Designing a minibinder for dynein light chain from Emiliania huxleyi

The exposed edge of a beta sheet poses a chemical problem. Almost any extended peptide can satisfy its backbone hydrogen bonds, so a selective partner must also match the side chains around it. Our target, dynein light chain from Emiliania huxleyi, offered such an edge, flanked by a helix and by a sheet face carrying both nonpolar and charged groups.

The target sequence was: MDDDEGVAFEGETIKPLVERIVQKEIAPDYLWNAKSSDLQSVVIENILKELAAENENAAREGKRPFKFVVLCELQQNVGAGLANACTCHWDSSTDGHCVFKYETEHVQALVTVYGVQN

The starting design, a 77-residue minibinder, was: PPPPQVSIAVAFIDDDDDKIKFIVKAKNDGGKIKVKIKDKDGNVKEFVIPPSNPESGLSLLKNIIVYLFLYLIKKKK

A model of the two together, with the target as the first chain:
């Protein structure tokens, strides 16, 4: 039976991986600058590397691997209406995606992982 | 006041060799949307999209790129 395809998108596994990488690469005092696009590339590359490792784990368990698209949005916080505290939250995985929002006093990062199986 | 700066990046991995197949980066810059596309071979293409509203145009572009990448992933078996 192969009815696990939609359920096999492992949001519980992917969320901690994304959170760890985003929090490591985007320090709470990180300020928007001309190289913020390069930082996004580093974040995405590290996430995709870890997702490839998860595909190897899934293959060892006899599961079909996922293909992934990773989106990283980075927005400068201009201070209007934001608290100075870091805020982290997760949305439920729907339609095969997980969303992680990381917000500091200076920037917001919204990382979305889309997963599909062949 | 000027709008907040926004930058997006979208990528997916080639499952044959675990390398990023494409990365697309786009940002608002001076009322224009600057787009950069890099493939796994290092080929780079850059575009500038004239504004109507850079924030809404960037959001639309983001959605188009994600949809296209999801389509390409499903089509490639």
């Amino acid at each position: 039976m192969d009815d696990d395809e939609g359920v096999a998108f492992e949001g519980e596994t992917i969320k901690p991986l994304v959170e760890r990488i985003v929090q490591k690469e985007i320090a709470p005092d990180y300020l928007w600058n001309a190289k913020s696009s390069d930082l996004q590339s580093v974040v995405i590359e590290n996430i995709l590397k870890e997702l490839a490792a998860e595909n190897e784990n899934a293959a060892r368990e006899g599961k079909r691997p996922f293909k992934f698209v990773v989106l990283c949005e980075l927005q400068q916080n201009v201070g209007a209406g934001l608290a100075n505290a870091c805020t982290c939250h997760w949305d439920s995985s729907t339609d095969g995606h997980c969303v992680f929002k990381y917000e500091t006093e200076h920037v917001q990062a919204l990382v979305t992982v889309y997963g599909v199986q062949n | 006041p000027p709008p907040p700066q926004v930058s997006i990046a979208v990528a997916f991995i080639d499952d044959d060799d675990d390398k990023i197949k494409f990365i697309v980066k786009a940002k608002n810059d001076g009322g224009k949307i600057k787009v950069k596309i890099k493939d796994k071979d290092g080929n780079v293409k850059e575009f500038v999209i004239p504004p109507s509203n850079p924030e809404s145009g960037l959001s639309l572009l983001k959605n188009i790129i994600v949809y296209l990448f999801l389509y390409l992933i499903k089509k490639k078996k």

All structures and outcomes here were computed predictions, and none was measured in a laboratory.

In the starting model, the binder's first strand paired with the target's backbone at V70, C72 and L74. Its second strand met the target's helix, while its own helix lay across target V69, L71 and Y114. Each trial mutated the best design so far, called the reference, and was compared with it.

Trial 1, I8T + L70Q, was predicted to be strongly deleterious. Binder I8 had rested against target E73, and binder L70 against target V69 and Y114. Making both polar may have cost hydrophobic packing, but the variant had no reliable pose in which to check.

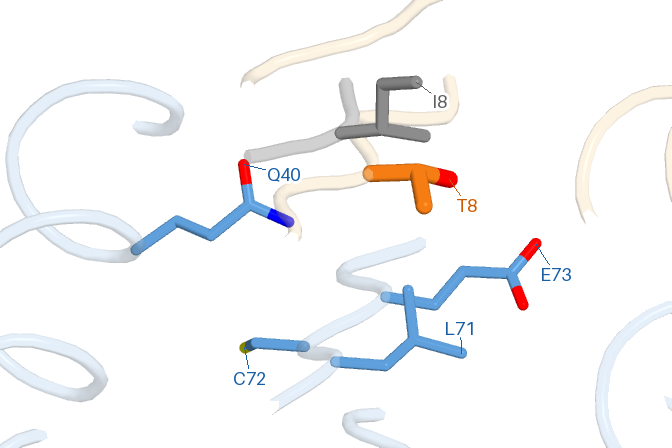
Binder mutation I8T, with the old side chain gray, the new one orange, and target Q40, L71, C72 and E73 blue. Each close-up shows one of several predicted models, with close polar atoms joined by dashes; only those that persist from model to model count as bonds in the text.

Trial 2, S7Q + D15S + L70Y, was disfavored by the calculation. The glutamine reached target S37 but lost serine's side-chain hydrogen bond to target Q40, and D15S removed a salt bridge to target K67. The tyrosine left target V69 and Y114 for W90, D95 and V116, apparently without repaying the losses.

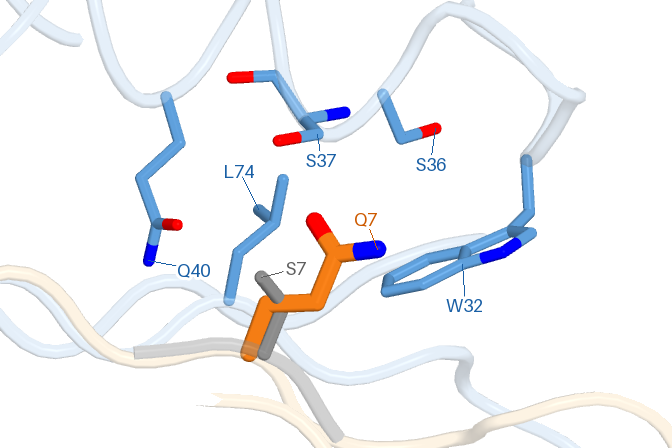
Binder mutation S7Q near target W32, S37 and Q40.

Trial 3, S7E + I8L + F12M, came out neutral in the prediction. The glutamate traded a hydrogen bond with target Q40 for one with the backbone of target S37, and the leucine still met target E73. The methionine gave up phenylalanine's contact with target V69, suggesting that this ring was dispensable.

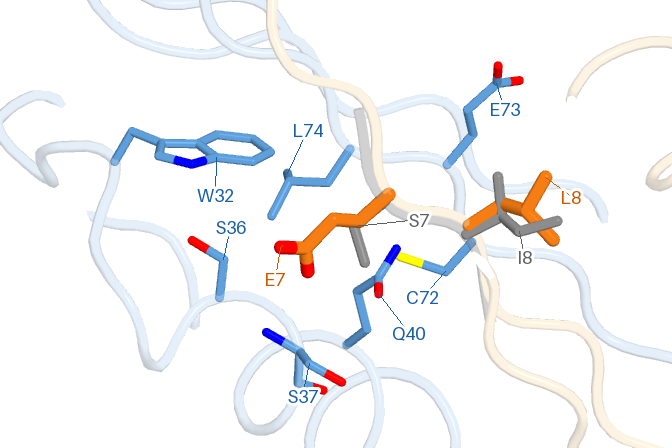
Binder mutations S7E + I8L beside target W32, S37, Q40 and E73.

In trial 4, I8W + A9F + A11D was strongly disfavored, and no trustworthy complex emerged. All three sat in the pairing strand, where the alanines had bonded to the backbone of target C72 and V70. Large rings and a carboxylate may have obstructed that close approach.

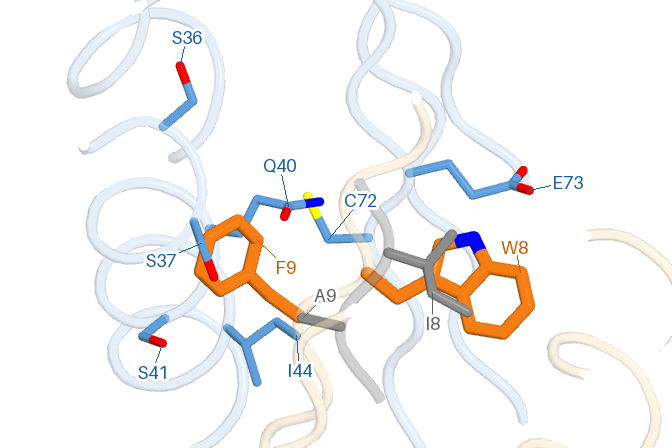
Binder mutations I8W + A9F, laid onto the earlier design's pose, near target Q40, I44, C72 and E73.

Trial 5, A11S + I20H, was predicted to be neutral. Serine, nearly as small as alanine, preserved the backbone pairing with target V70. In the binder's loop, histidine kept isoleucine's contact with target L48 and lost the one with E45, at no evident net cost.

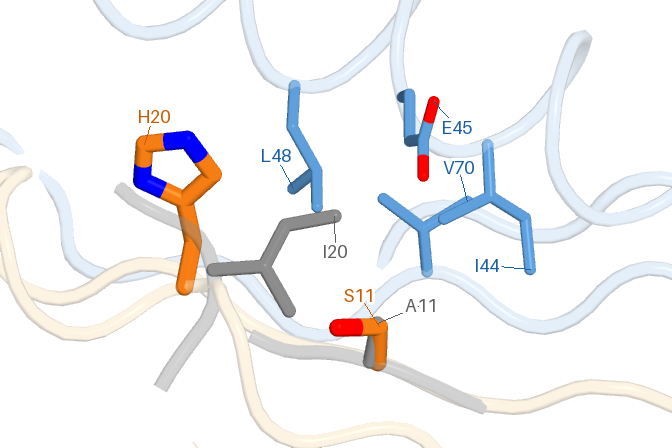
Binder mutations A11S + I20H with target E45, L48 and V70.

Trial 6, I23M + I73L, was favored by the calculation and became the reference. On the binder's second strand, the longer methionine reached beyond target S41 to I44 and E45. In the binder's helix, leucine let go of target V69 and V116 but gained a backbone hydrogen bond to K67, while neighboring binder K74 bonded to the backbone of target Q117. Either mutation could have supplied the gain.

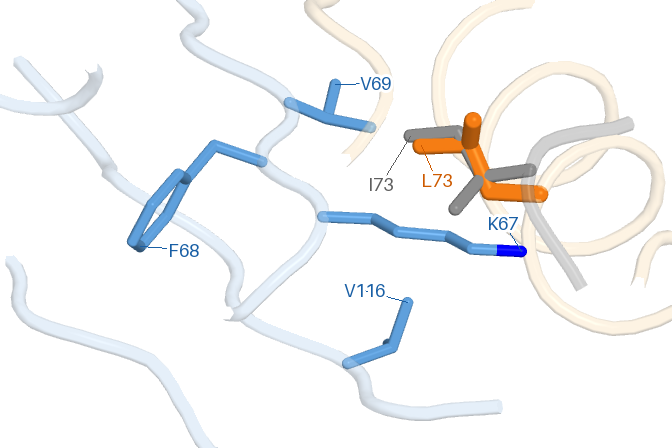
Binder mutation I73L among target K67, F68, V69 and V116.

For trial 7, D15V + L73Q, the prediction was strongly deleterious. Both new side chains still touched target K67, but binder D14 lost its salt bridge to that lysine, and binder K74 lost its bond to target Q117. Removing negative charge near the lysine may have contributed.

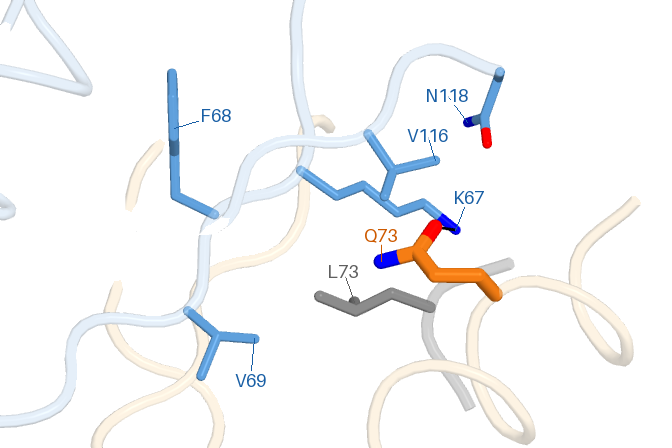
Binder mutation L73Q near target K67, V69 and N118.

Trial 8, Q5S + K76E, was disfavored. These loop residues lay near opposite ends of the binder. Serine kept the contact with target W32 and the pairing with Q76, while glutamate made backbone hydrogen bonds to target K67 and N118. The contacts offered no clear explanation.

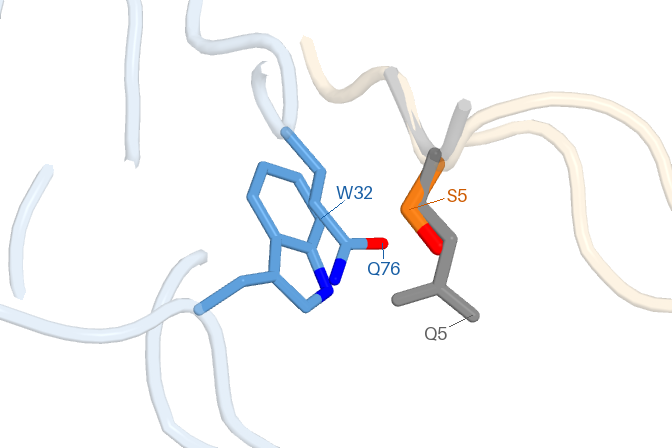
Binder mutation Q5S beside target W32 and Q76.

Trial 9 combined A9R + K62A, which the calculation strongly disfavored. The arginine added hydrogen bonds to target S37 and S41, but shortening the binder's helical lysine removed a salt bridge to target E73 and most of its packing against L71 and E73. Binder S7 also slipped off target W32. The lost lysine, crowding by arginine, or both could have been responsible.

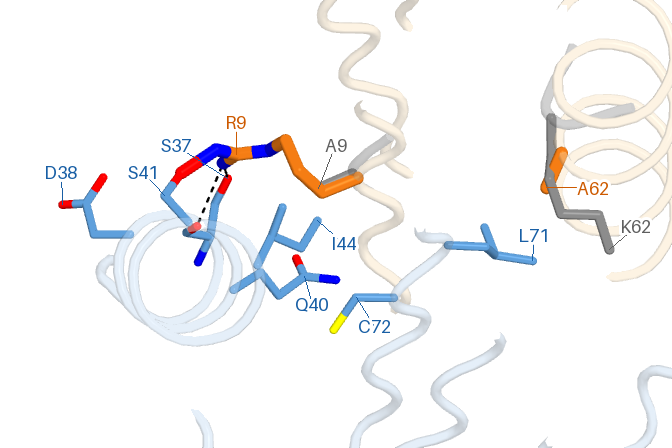
Binder mutations A9R + K62A with target S37, Q40, S41 and L71.

Trial 10, A11G + D15S + K77F, was predicted to be highly deleterious. Glycine still paired with target V70, serine stayed against target P65 and K67, and the terminal phenylalanine found no lasting partner. However, binder D14 lost its salt bridge and binder L70 left target V69. Glycine's flexibility may also have weakened the strand.

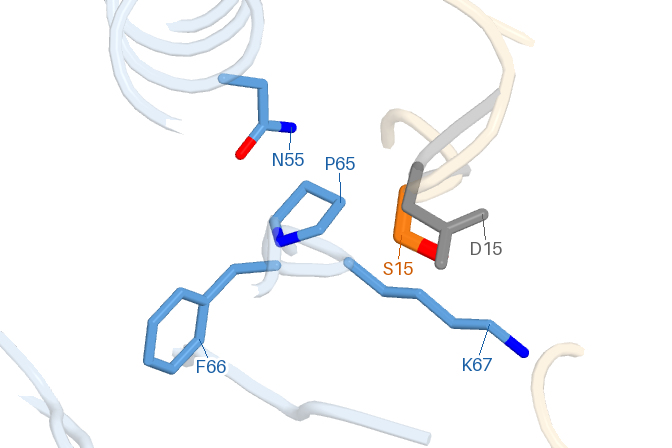
Binder mutation D15S near target P65, F66 and K67.

Trial 11, I8V + F12M, was predicted to be beneficial, and both mutations were carried forward. Valine, which suits beta strands, stayed against target E73. Methionine only grazed target F68, but binder L73 gained packing against target F68 and V116. Since F12M had also appeared in the neutral third trial, the gain may have depended on its partner mutation.

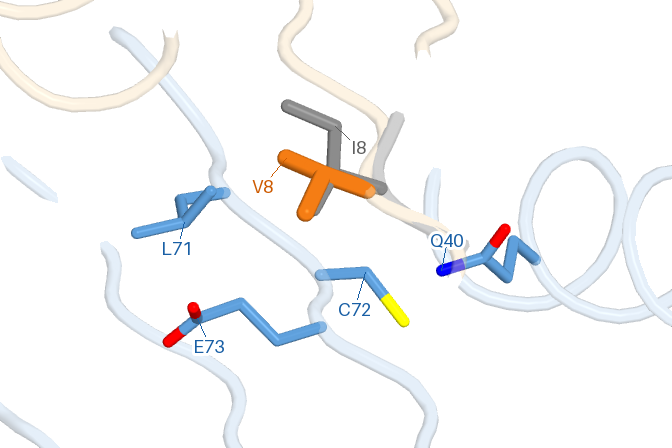
Binder mutation I8V beside target L71, C72 and E73.

With trial 12, Q5M + K25Y, the prediction was neutral and the reference stood. Methionine reproduced glutamine's contacts with target W32 and Q76, whose hydrogen bonds used the binder's backbone. On the second strand, tyrosine kept a hydrogen bond to target S41 and replaced lysine's bonds to S37 with packing, seemingly an even exchange.

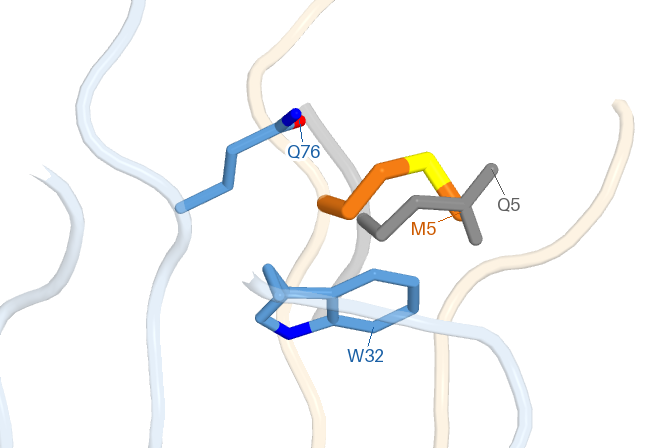
Binder mutation Q5M with target W32 and Q76.

Trial 13, V6I + L70A, was heavily disfavored. Isoleucine touched target Q75 just as valine had, whereas alanine no longer reached target V69 and Y114. Uncovering that nonpolar patch seemed the likelier cause, although neither mutation was tested alone.

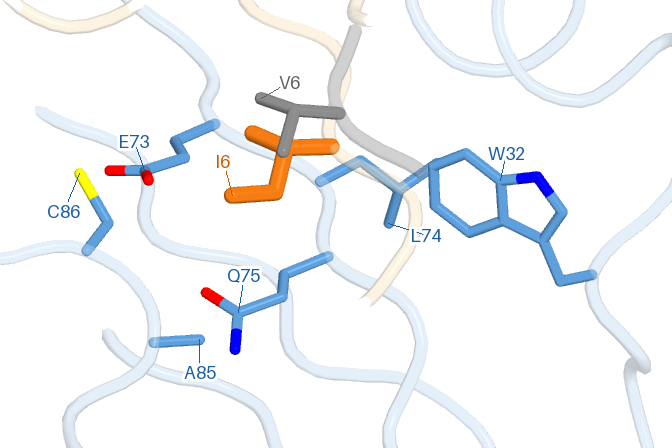
Binder mutation V6I near target E73, L74 and Q75.

Trial 14, S7F + I20A + F22Y, was favored and gave a new reference. Phenylalanine surrendered serine's side-chain hydrogen bond to target Q40, but kept the backbone bonds and spread over target W32, S36 and S37. Alanine largely withdrew from target L48, and tyrosine, on the second strand, made no persistent target contact. Binder D14 also regained its salt bridge. The broader packing by phenylalanine was a plausible, unproven source of the gain.

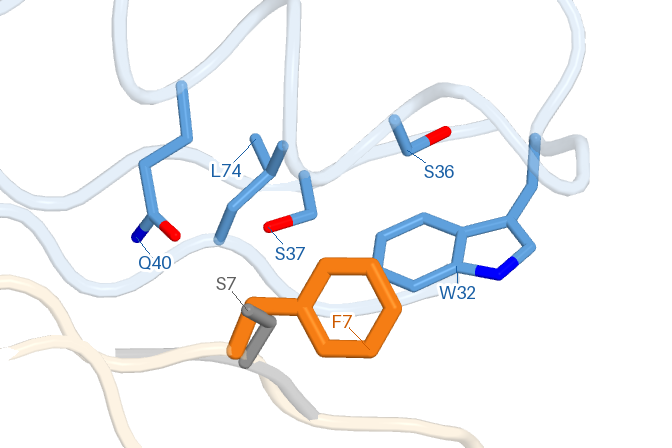
Binder mutation S7F among target W32, S36, S37 and Q40.

In trial 15, V66Q + F69L was predicted to be strongly deleterious. Both lay in the binder's helix. Leucine maintained phenylalanine's contact with target V69, but glutamine lost valine's hold on target L71 and Y114, and binder L70 came away from target V69. A polar amide probably suited this hydrophobic surface poorly.

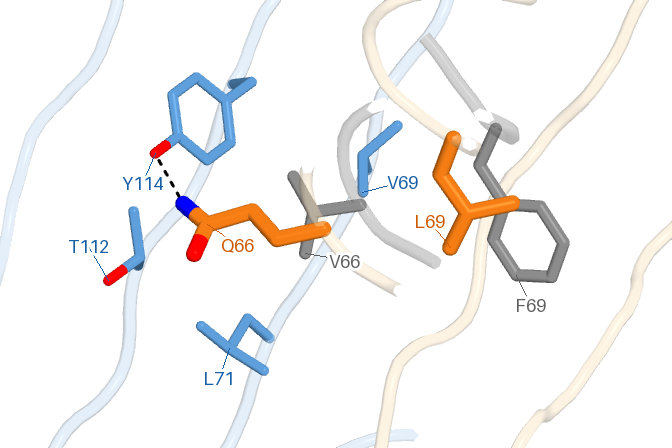
Binder mutations V66Q + F69L with target V69, L71 and Y114.

Trial 16, F7V + D14L + M23F, was sharply disfavored, leaving no dependable pose. It removed the ring beside target W32, the charge paired with target K67, and the flexible side chain against target I44. Their separate effects could not be resolved.

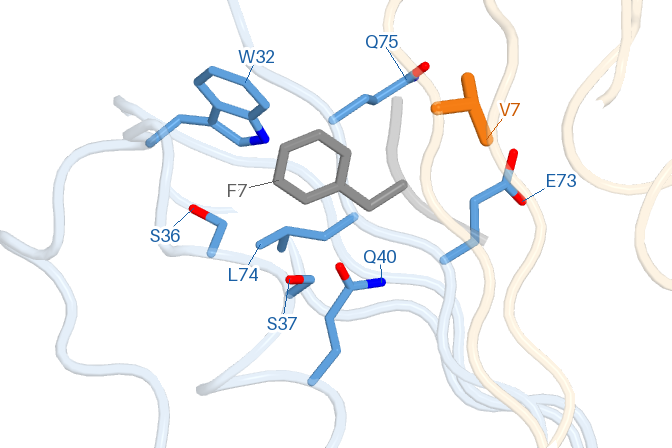
Binder mutation F7V near target W32, S37, Q40 and L74.

Trial 17, M12E + L73R, was computed to be strongly deleterious. Both original side chains had lain near target F68, with the leucine also against target K67. The variant could not be placed with confidence, perhaps because it brought charges to a nonpolar patch and an arginine close to that lysine.

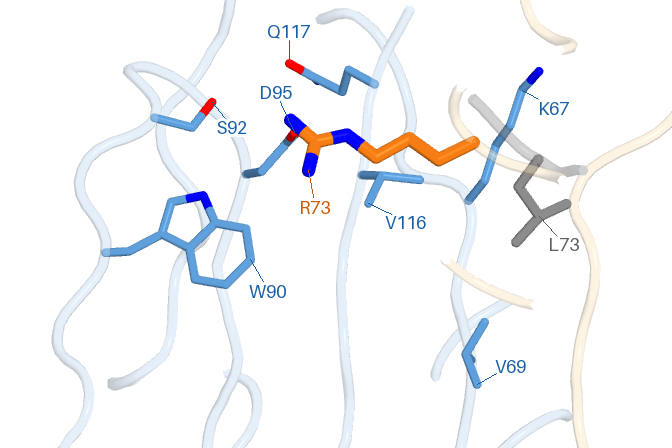
Binder mutation L73R, laid onto the earlier design's pose, near target K67, V69, D95 and V116.

The best design was therefore the one from trial 14, carrying S7F + I8V + F12M + I20A + F22Y + I23M + I73L. The calculation strongly favored it over the start and modelled its interface confidently.

Its sequence was: PPPPQVFVAVAMIDDDDDKAKYMVKAKNDGGKIKVKIKDKDGNVKEFVIPPSNPESGLSLLKNIIVYLFLYLLKKKK

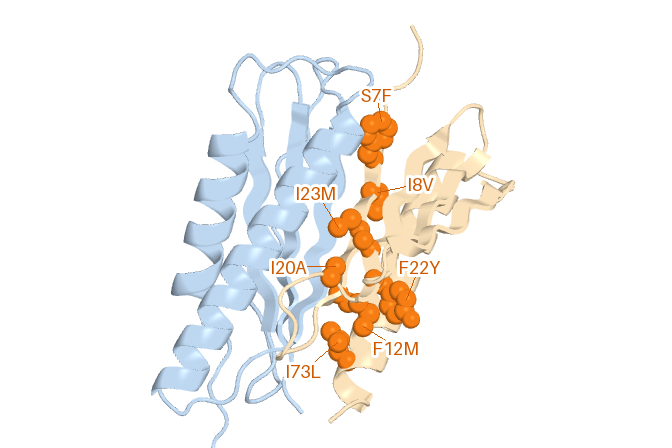
The final complex, with the target pale blue, the binder pale orange, and side chains that differ from the start as orange spheres.

What, then, did this target want? The predictions favored a binder whose positions 5, 7, 9, 11 and 13 paired with the target's backbone from Q76 to F68. Small residues suited binder positions 9 and 11, while position 7 had room for an aromatic ring beside target W32. The favored designs also carried a modest aliphatic residue at binder position 8 and methionine at 23, reaching target I44.

On the binder's helix, the predictions favored nonpolar side chains at 66, 69, 70 and 73, covering target F68, V69, L71 and Y114. Complementary charges bordered that patch, with binder K62 facing target E73, and binder D14 and D15 near target K67. Because mutations always came in groups, these preferences remained inferences. The changes to avoid, on the same evidence, were bulk at binder position 9, glycine or aspartate at 11, loss of those bordering charges, and polar or undersized replacements on the helix's hydrophobic face.